A methionine on a long loop of the target, a bacterial flavin reductase like domain-containing protein, lies where the second and third helices of a 74-residue minibinder meet its surface.

Target sequence: MPSHQPDAQAVDQVLHLFPQPVAVIGAVREGELGGLTAAWVTRVSVNPALIMVAVGHERHTWHLLETAACFSVSLLGEDQIPVGRLFGRHSRRDRDKWAEVDHILLGDGVPALAKCCARLLCEIEGRFTAGDHDCIVGRVSMAEVVDGPPALLMRGVDWIPGDDD

Starting binder sequence: RKLTRKEKREIMEKQAEKLSEEYLEEFGEEVDESVVEEAIGYGLYTLRRIEKNGGSVPTEEVLDLAFIIVLNMR

Backbone model:
């Protein structure tokens, strides 16, 4: 049976409709704090409570999570664009991004944002490759809602109503 | 003063060109035009949502984050 190759534009149009949170993923490795901005973060199990984060292979930022035992998730609010930029940029080498923001330490020293919409601490239970990304599955071990502005959401759209009147 | 949608798009297009040039200088790789178009779409949606919720943020900063997110998804 021949395989089907869907129209690449149609695939992108559909997938850009998926709304994405924006989160900072925190980890600690040999006493050093690390963090990265991620958008592909979602729940994948109710019992136990599991979440998944997808991180691209070609970015050296995934090395933070390659050997970690735990990670944090700090969901950004709509007033935290600069925080998302800080942790999302290919950082200057040896720059400690956590020194630039108020943070707390969870569990065995995992950094998380002090200001955010919500925080999770997760214990990694599995990793698998999904195409050009690795998916990292974590069991939620701590969770806290932090009051603040609405959660920051992003969504790609190929059409925007009212492009011209 | 409040920017029109067209003005927001023009600002984002200009910012995306700047970011693409910076990316090429830093990584030696060209940013595909589809990444730029995607980032503008994400940026316009996000800025509109922030403004509907009563917030305010510089247009360029929203595009900056959208650009980073789209690059990380590819």
């Amino acid at each position: 049976m021949p395989s089907h190759q869907p129209d690449a534009q149609a695939v992108d149009q559909v997938l850009h409709l998926f709304p994405q949170p924006v989160a900072v993923i925190g980890a600690v490795r040999e006493g050093e704090l690390g963090g990265l901005t991620a958008a592909w973060v979602t729940r994948v199990s109710v019992n136990p409570a599991l979440i998944m984060v997808a991180v691209g292979h070609e970015r050296h930022t995934w090395h933070l999570l390659e050997t970690a035992a735990c990670f944090s998730v700090s969901l950004l609010g709509e007033d935290q664009i600069p925080v998302g930029r800080l942790f999302g940029r290919h950082s200057r080498r040896d720059r400690d991004k956590w020194a630039e923001v108020d943070h707390i330490l969870l569990g065995d020293g995992v950094p998380a944002l002090a200001k955010c919409c919500a925080r999770l601490l997760c214990e990694i239970e599995g990793r698998f490759t999904a195409g050009d990304h690795d998916c990292i599955v974590g069991r939620v071990s701590m969770a806290e809602v932090v009051d603040g502005p609405p959660a920051l959401l992003m969504r790609g759209v190929d059409w925007i109503p009212g492009d011209d009147d | 003063r409040k920017l029109t949608r067209k003005e927001k798009r023009e600002i984002m297009e200009k910012q995306a060109e700047k970011l693409s040039e910076e990316y090429l200088e830093e990584f030696g790789e060209e940013v595909d035009e589809s990444v730029v178009e995607e980032a503008i779409g994400y940026g316009l949606y996000t800025l509109r949502r922030i403004e509907k919720n009563g917030g305010s943020v510089p247009t360029e900063e929203v595009l900056d984050l959208a650009f980073i997110i789209v690059l990380n998804m590819r």

All structures and effects described here come from computation, and none has been measured. Each mutant makes one replacement in the working design, the best binder so far.

How does L65Q affect predicted binding? It suffers greatly. Leu65, on the binder's third helix, rests against the target's Ile81, Gly84, Arg85 and Met154, and with glutamine no reliable bound structure emerges. A polar amide probably fits poorly in this largely nonpolar patch.

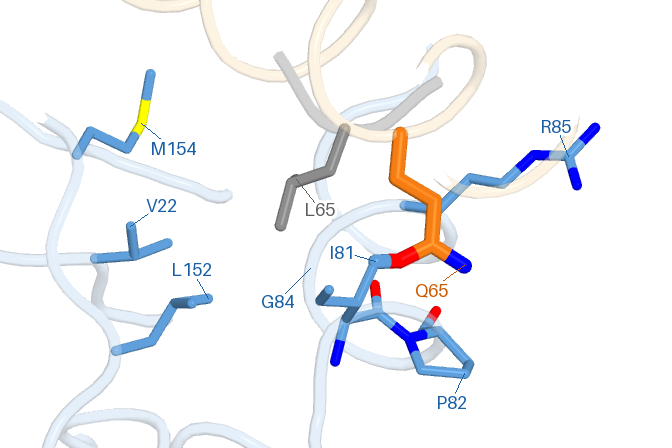
L65Q is shown with the old side chain gray, the new one orange and target residues, including Ile81, Arg85 and Met154, blue. Dashes in these pictures mark polar contacts in a single prediction; only those that persist from model to model count as bonds in the text.

Is Y42W likely to harm binding? Yes, it is predicted to. On the second helix, tryptophan keeps the tyrosine's contacts with the target's Met154, Arg155 and Gly156 but trades His16 for Gln20, while binder Asn53 leaves target Pro150. The larger ring may shift how the helix sits.

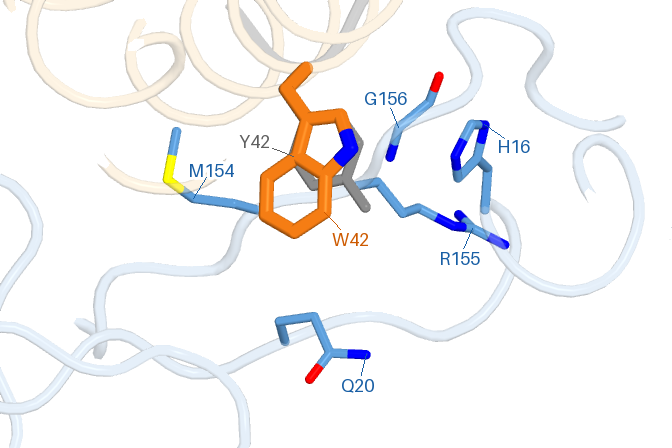
Y42W is shown with the target's His16, Gln20 and Met154 to Gly156.

Is binding lost with E26N? Yes, predicted binding declines sharply. Glu26, on the binder's first helix, hydrogen-bonds to target His90, whereas the mutant cannot be placed with confidence. Asparagine may lack the reach or the charge needed here.

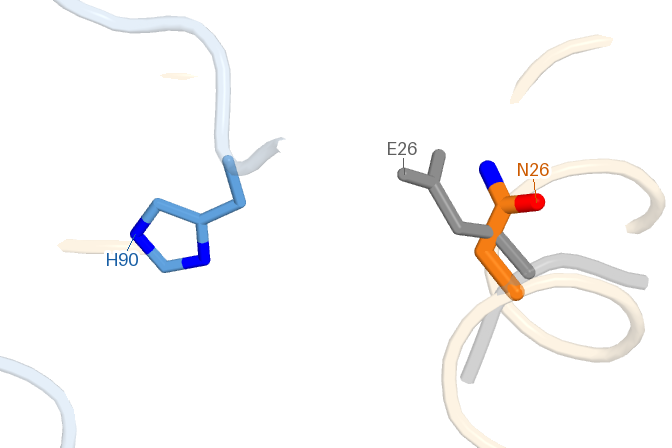
E26N is shown beside the target's His90.

Is the M73Q mutant worse at binding than the working design? No, it is predicted to be better, and it becomes the working design. At the end of the third helix, glutamine lies against target Trp40 as methionine does, and adds a backbone hydrogen bond to target His133. The binder's Tyr42 and Asn72 gain hydrogen bonds to the target's Gln20 and His90, and binder Ile69 meets target Thr37, although binder Glu61 stops packing against target Arg85. The benefit may come from this wider settling.

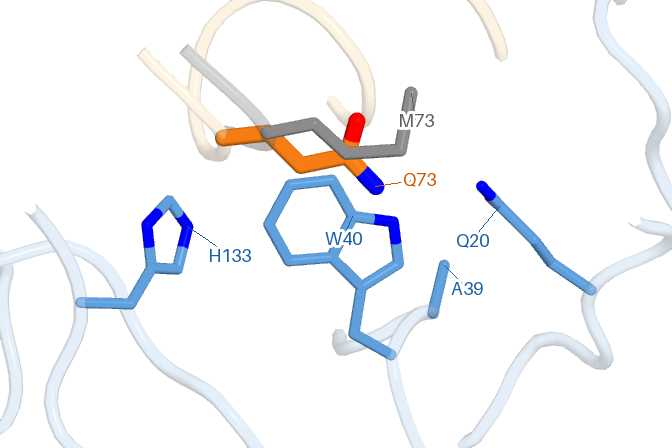
M73Q is shown with the target's Gln20, Trp40 and His133.

What does I50K do to binding? It is predicted to weaken it severely. Ile50, on the binder's second helix, leans on target Glu78. Lysine could in principle pair with that acid, yet no dependable complex results, suggesting that compact nonpolar packing matters more.

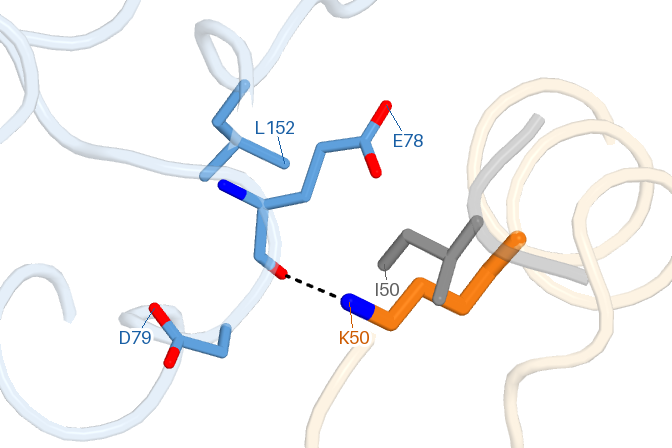
I50K is shown with the target's Glu78, Asp79 and Leu152.

Is L65Y likely to be harmful? Yes, modelled binding is far worse. Tyrosine keeps the leucine's contacts with the target's Ile81, Gly84 and Arg85 but touches Leu152 in place of Met154. Binder Tyr45 also loses Met154, and binder Tyr42 loses target Gly156 and its bond to Gln20. Taken with L65Q, this suggests that the spot selects for both size and nonpolar character.

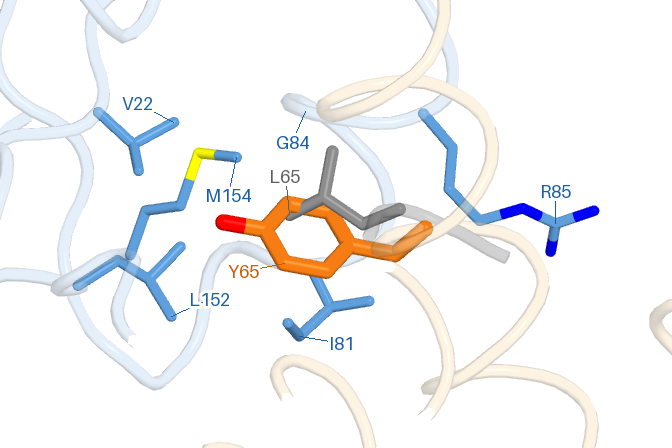
L65Y is shown among the target's Ile81, Arg85, Leu152 and Met154.

Does I50E cost binding? Yes, the predicted decline is steep. Where isoleucine touches target Glu78, glutamate leaves no trustworthy arrangement to inspect. Repulsion may contribute, but since lysine also fares badly, the loss of a hydrophobic side chain is the likelier shared cause.

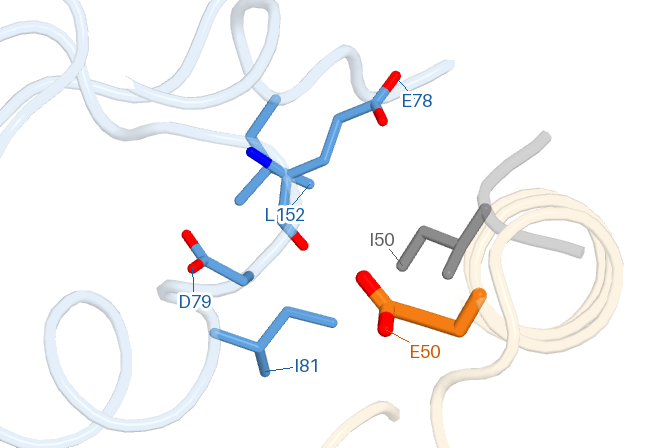
I50E is shown with the target's Glu78, Asp79, Ile81 and Leu152.

Does the Y23S mutant bind less well than the working design? No, it is predicted to be about equivalent, and it is not kept. Binder Tyr23, on the first helix, hydrogen-bonds to target Arg59 in the starting design but has no stable partner in the working design, and serine finds none. Gains and losses elsewhere appear to cancel.

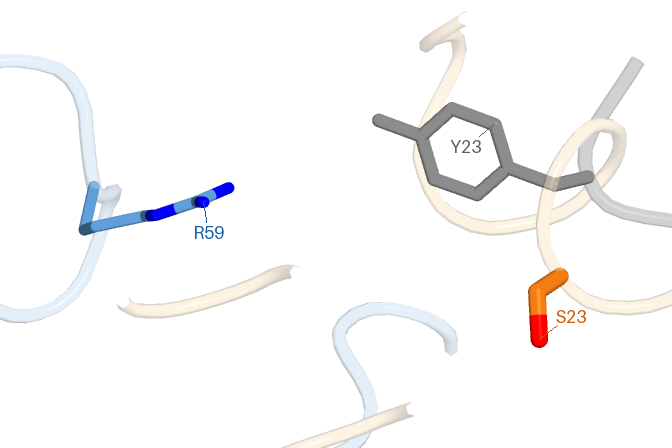
Y23S is shown near the target's Arg59.

What is the effect of E29F? Predicted binding is essentially unaltered, so glutamate stays. Glu29, in a binder loop, forms a salt bridge with target Arg59, while phenylalanine makes no lasting contact. The bridge seems dispensable, as ion pairs open to water often are.

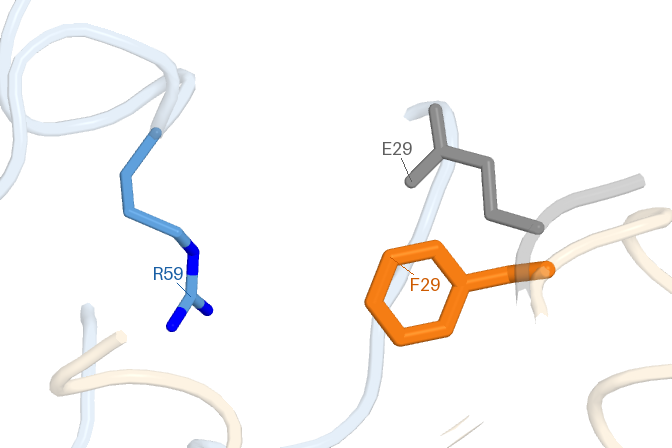
E29F is shown near the target's Arg59.

Is Q73H likely to hurt binding? No, it is predicted to be neutral, and glutamine remains. Histidine keeps the contact with target Trp40 and both touches and hydrogen-bonds to target His133, while binder Tyr42 loses its bond to target Gln20. Either polar side chain seems to serve.

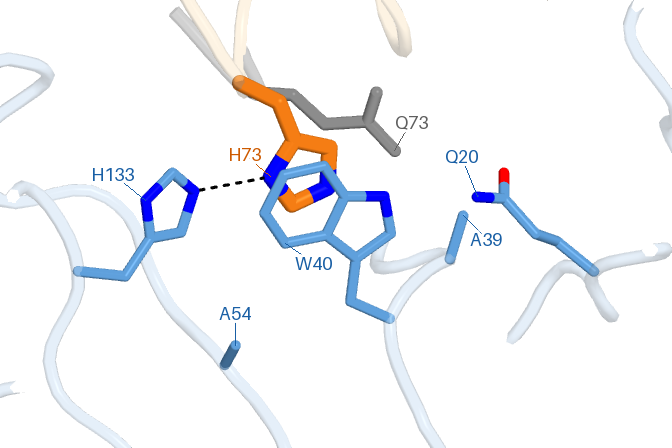
Q73H is shown with the target's Gln20, Trp40 and His133.

Is binding lost with G41S? No, predicted binding improves, and the serine joins the working design. Gly41, on the binder's second helix, only grazes the target loop from Arg155 to Asp158. Serine hydrogen-bonds to the backbone of target Val157, and binder Tyr42 regains target His16, though binder Arg5 loses a salt bridge to target Asp158. A small hydroxyl probably secures the loop without crowding it.

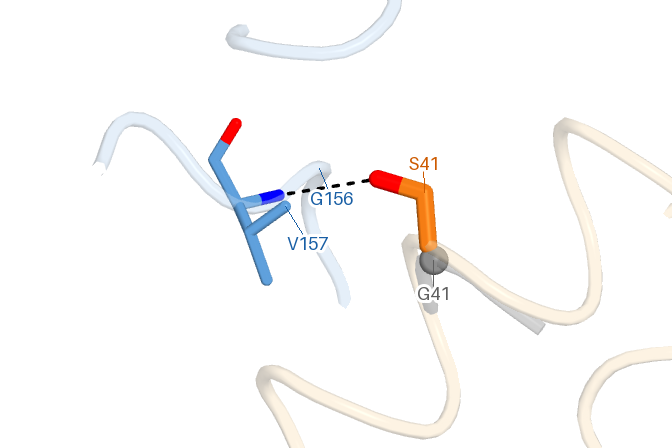
G41S is shown beside the target's Gly156 and Val157.

Is the Y42D mutant a poorer binder than the working design? Yes, it is predicted to be. Tyrosine spans the target's His16, Gln20, Met154, Arg155 and Gly156. Aspartate still touches His16 and Arg155 and bonds to the Gly156 backbone, but gives up Gln20 and Met154. With tryptophan also worse, tyrosine's particular size and hydroxyl appear to suit this position.

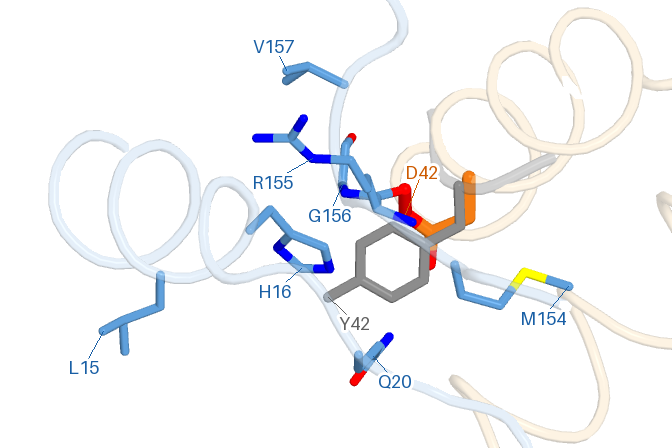
Y42D is shown with the target's His16, Gln20 and Met154 to Val157.

How does binding respond to Y45F? It is predicted to suffer. This second-helix ring still lies along the target's Leu153, Met154 and Arg155, but without its hydroxyl it meets Asp158 instead of Val157. Other binder residues also gain contact with Asp158, while Ser41 loses its bond to Val157 and Tyr42 stops packing against the target's His16 and Gln20. The helix may sit less favorably along the loop.

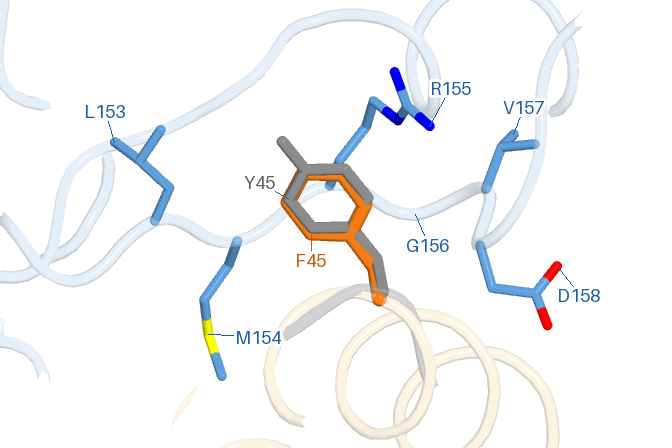
Y45F is shown along the target's Leu153 to Asp158.

Is F27E likely to damage binding? No, it is predicted to help, and it is carried forward. Phe27, on the binder's first helix, only brushes the target's Arg59 and His90, whereas glutamate forms a salt bridge with target Arg89. The binder's Glu22 and Glu26 now pair with that arginine too, and Tyr23 rests against it. This acidic cluster apparently outweighs some lost packing at the binder's Tyr42, Leu65 and Ile69.

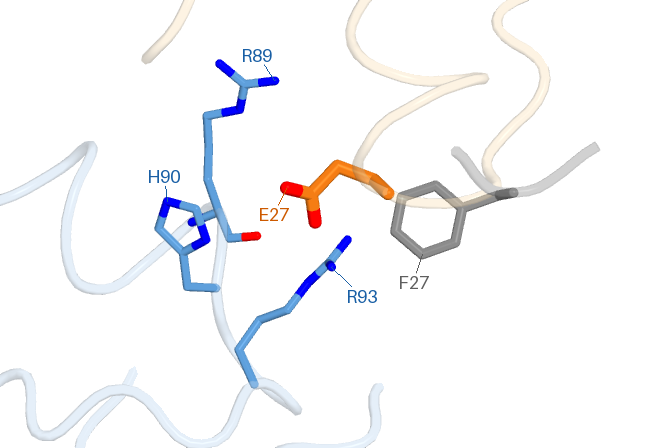
F27E is shown with the target's Arg89, His90 and Arg93, the old binder laid onto the new pose.

Does R48K give up any binding? No, predicted binding is roughly preserved, and arginine stays. Arg48, on the binder's second helix, pairs with target Asp163, while lysine has no consistent partner. This bridge near the end of the target chain seems to add little.

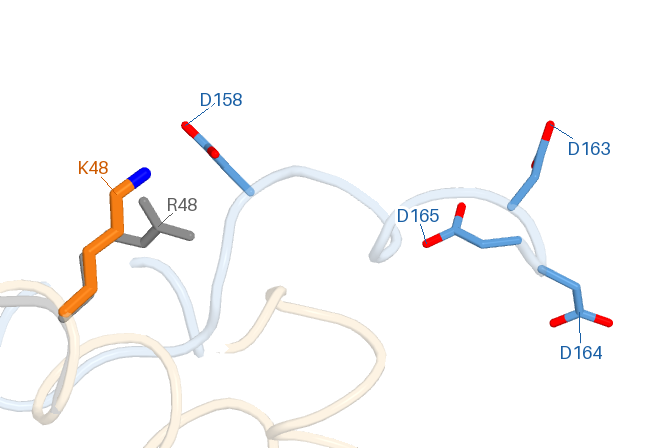
R48K is shown with the target's Asp158 and Asp163 to Asp165.

Is the Y45V mutant worse at binding than the working design? Yes, that is the prediction. Tyrosine covers the target's Leu153, Met154, Arg155 and Ile160, whereas valine touches Arg155, Val157 and Asp158. Binder Ile69 also loses target Met154. Since phenylalanine falls short too, the whole tyrosine side chain seems to matter.

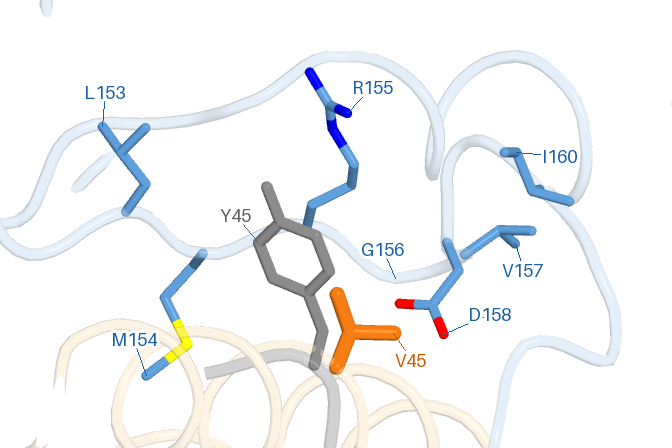
Y45V is shown with the target's Leu153 to Asp158 and Ile160.

Is N53D likely to impair binding? No, the computed effect is about neutral, and asparagine is retained. On the second helix, aspartate still touches the target's Glu78 and Pro150, but a hydrogen bond to Glu78 gives way to a close like charge, and binder Arg49 loses its bridge to that residue. The contacts do not explain why this costs so little.

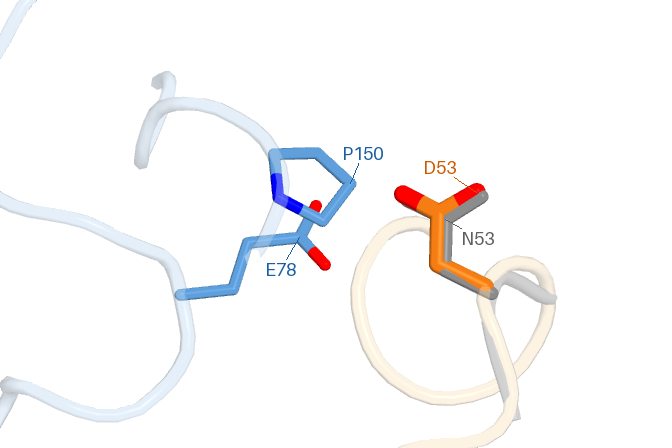
N53D is shown with the target's Glu78 and Pro150.

The best design overall carries F27E, G41S and M73Q. It is predicted to bind far better than the starting design, and its interface is modelled with confidence.

Final binder sequence: RKLTRKEKREIMEKQAEKLSEEYLEEEGEEVDESVVEEAISYGLYTLRRIEKNGGSVPTEEVLDLAFIIVLNQR

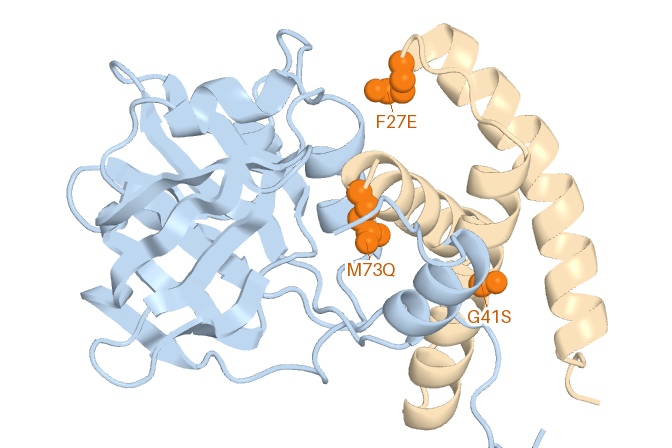
The final complex is shown with the target pale blue, the binder pale orange and the side chains changed by F27E, G41S and M73Q as orange spheres.

For this target, the predictions favor a binder with aliphatic side chains at Ile50 and Leu65, against the target's Glu78, Ile81 and Met154, and tyrosines at positions 42 and 45 along the loop that carries Met154. Around this core they favor a small hydrogen-bonding residue at binder position 41, glutamine or histidine at 73 beside target Trp40, and glutamates at 26 and 27 facing target Arg89. Binder positions 23, 29, 48 and 53 tolerate the replacements tried. The predictions argue against a charge at 50, a polar or bulky residue at 65, a shorter neutral side chain at 26, and exchanging either of the tyrosines at 42 and 45, even for another aromatic ring.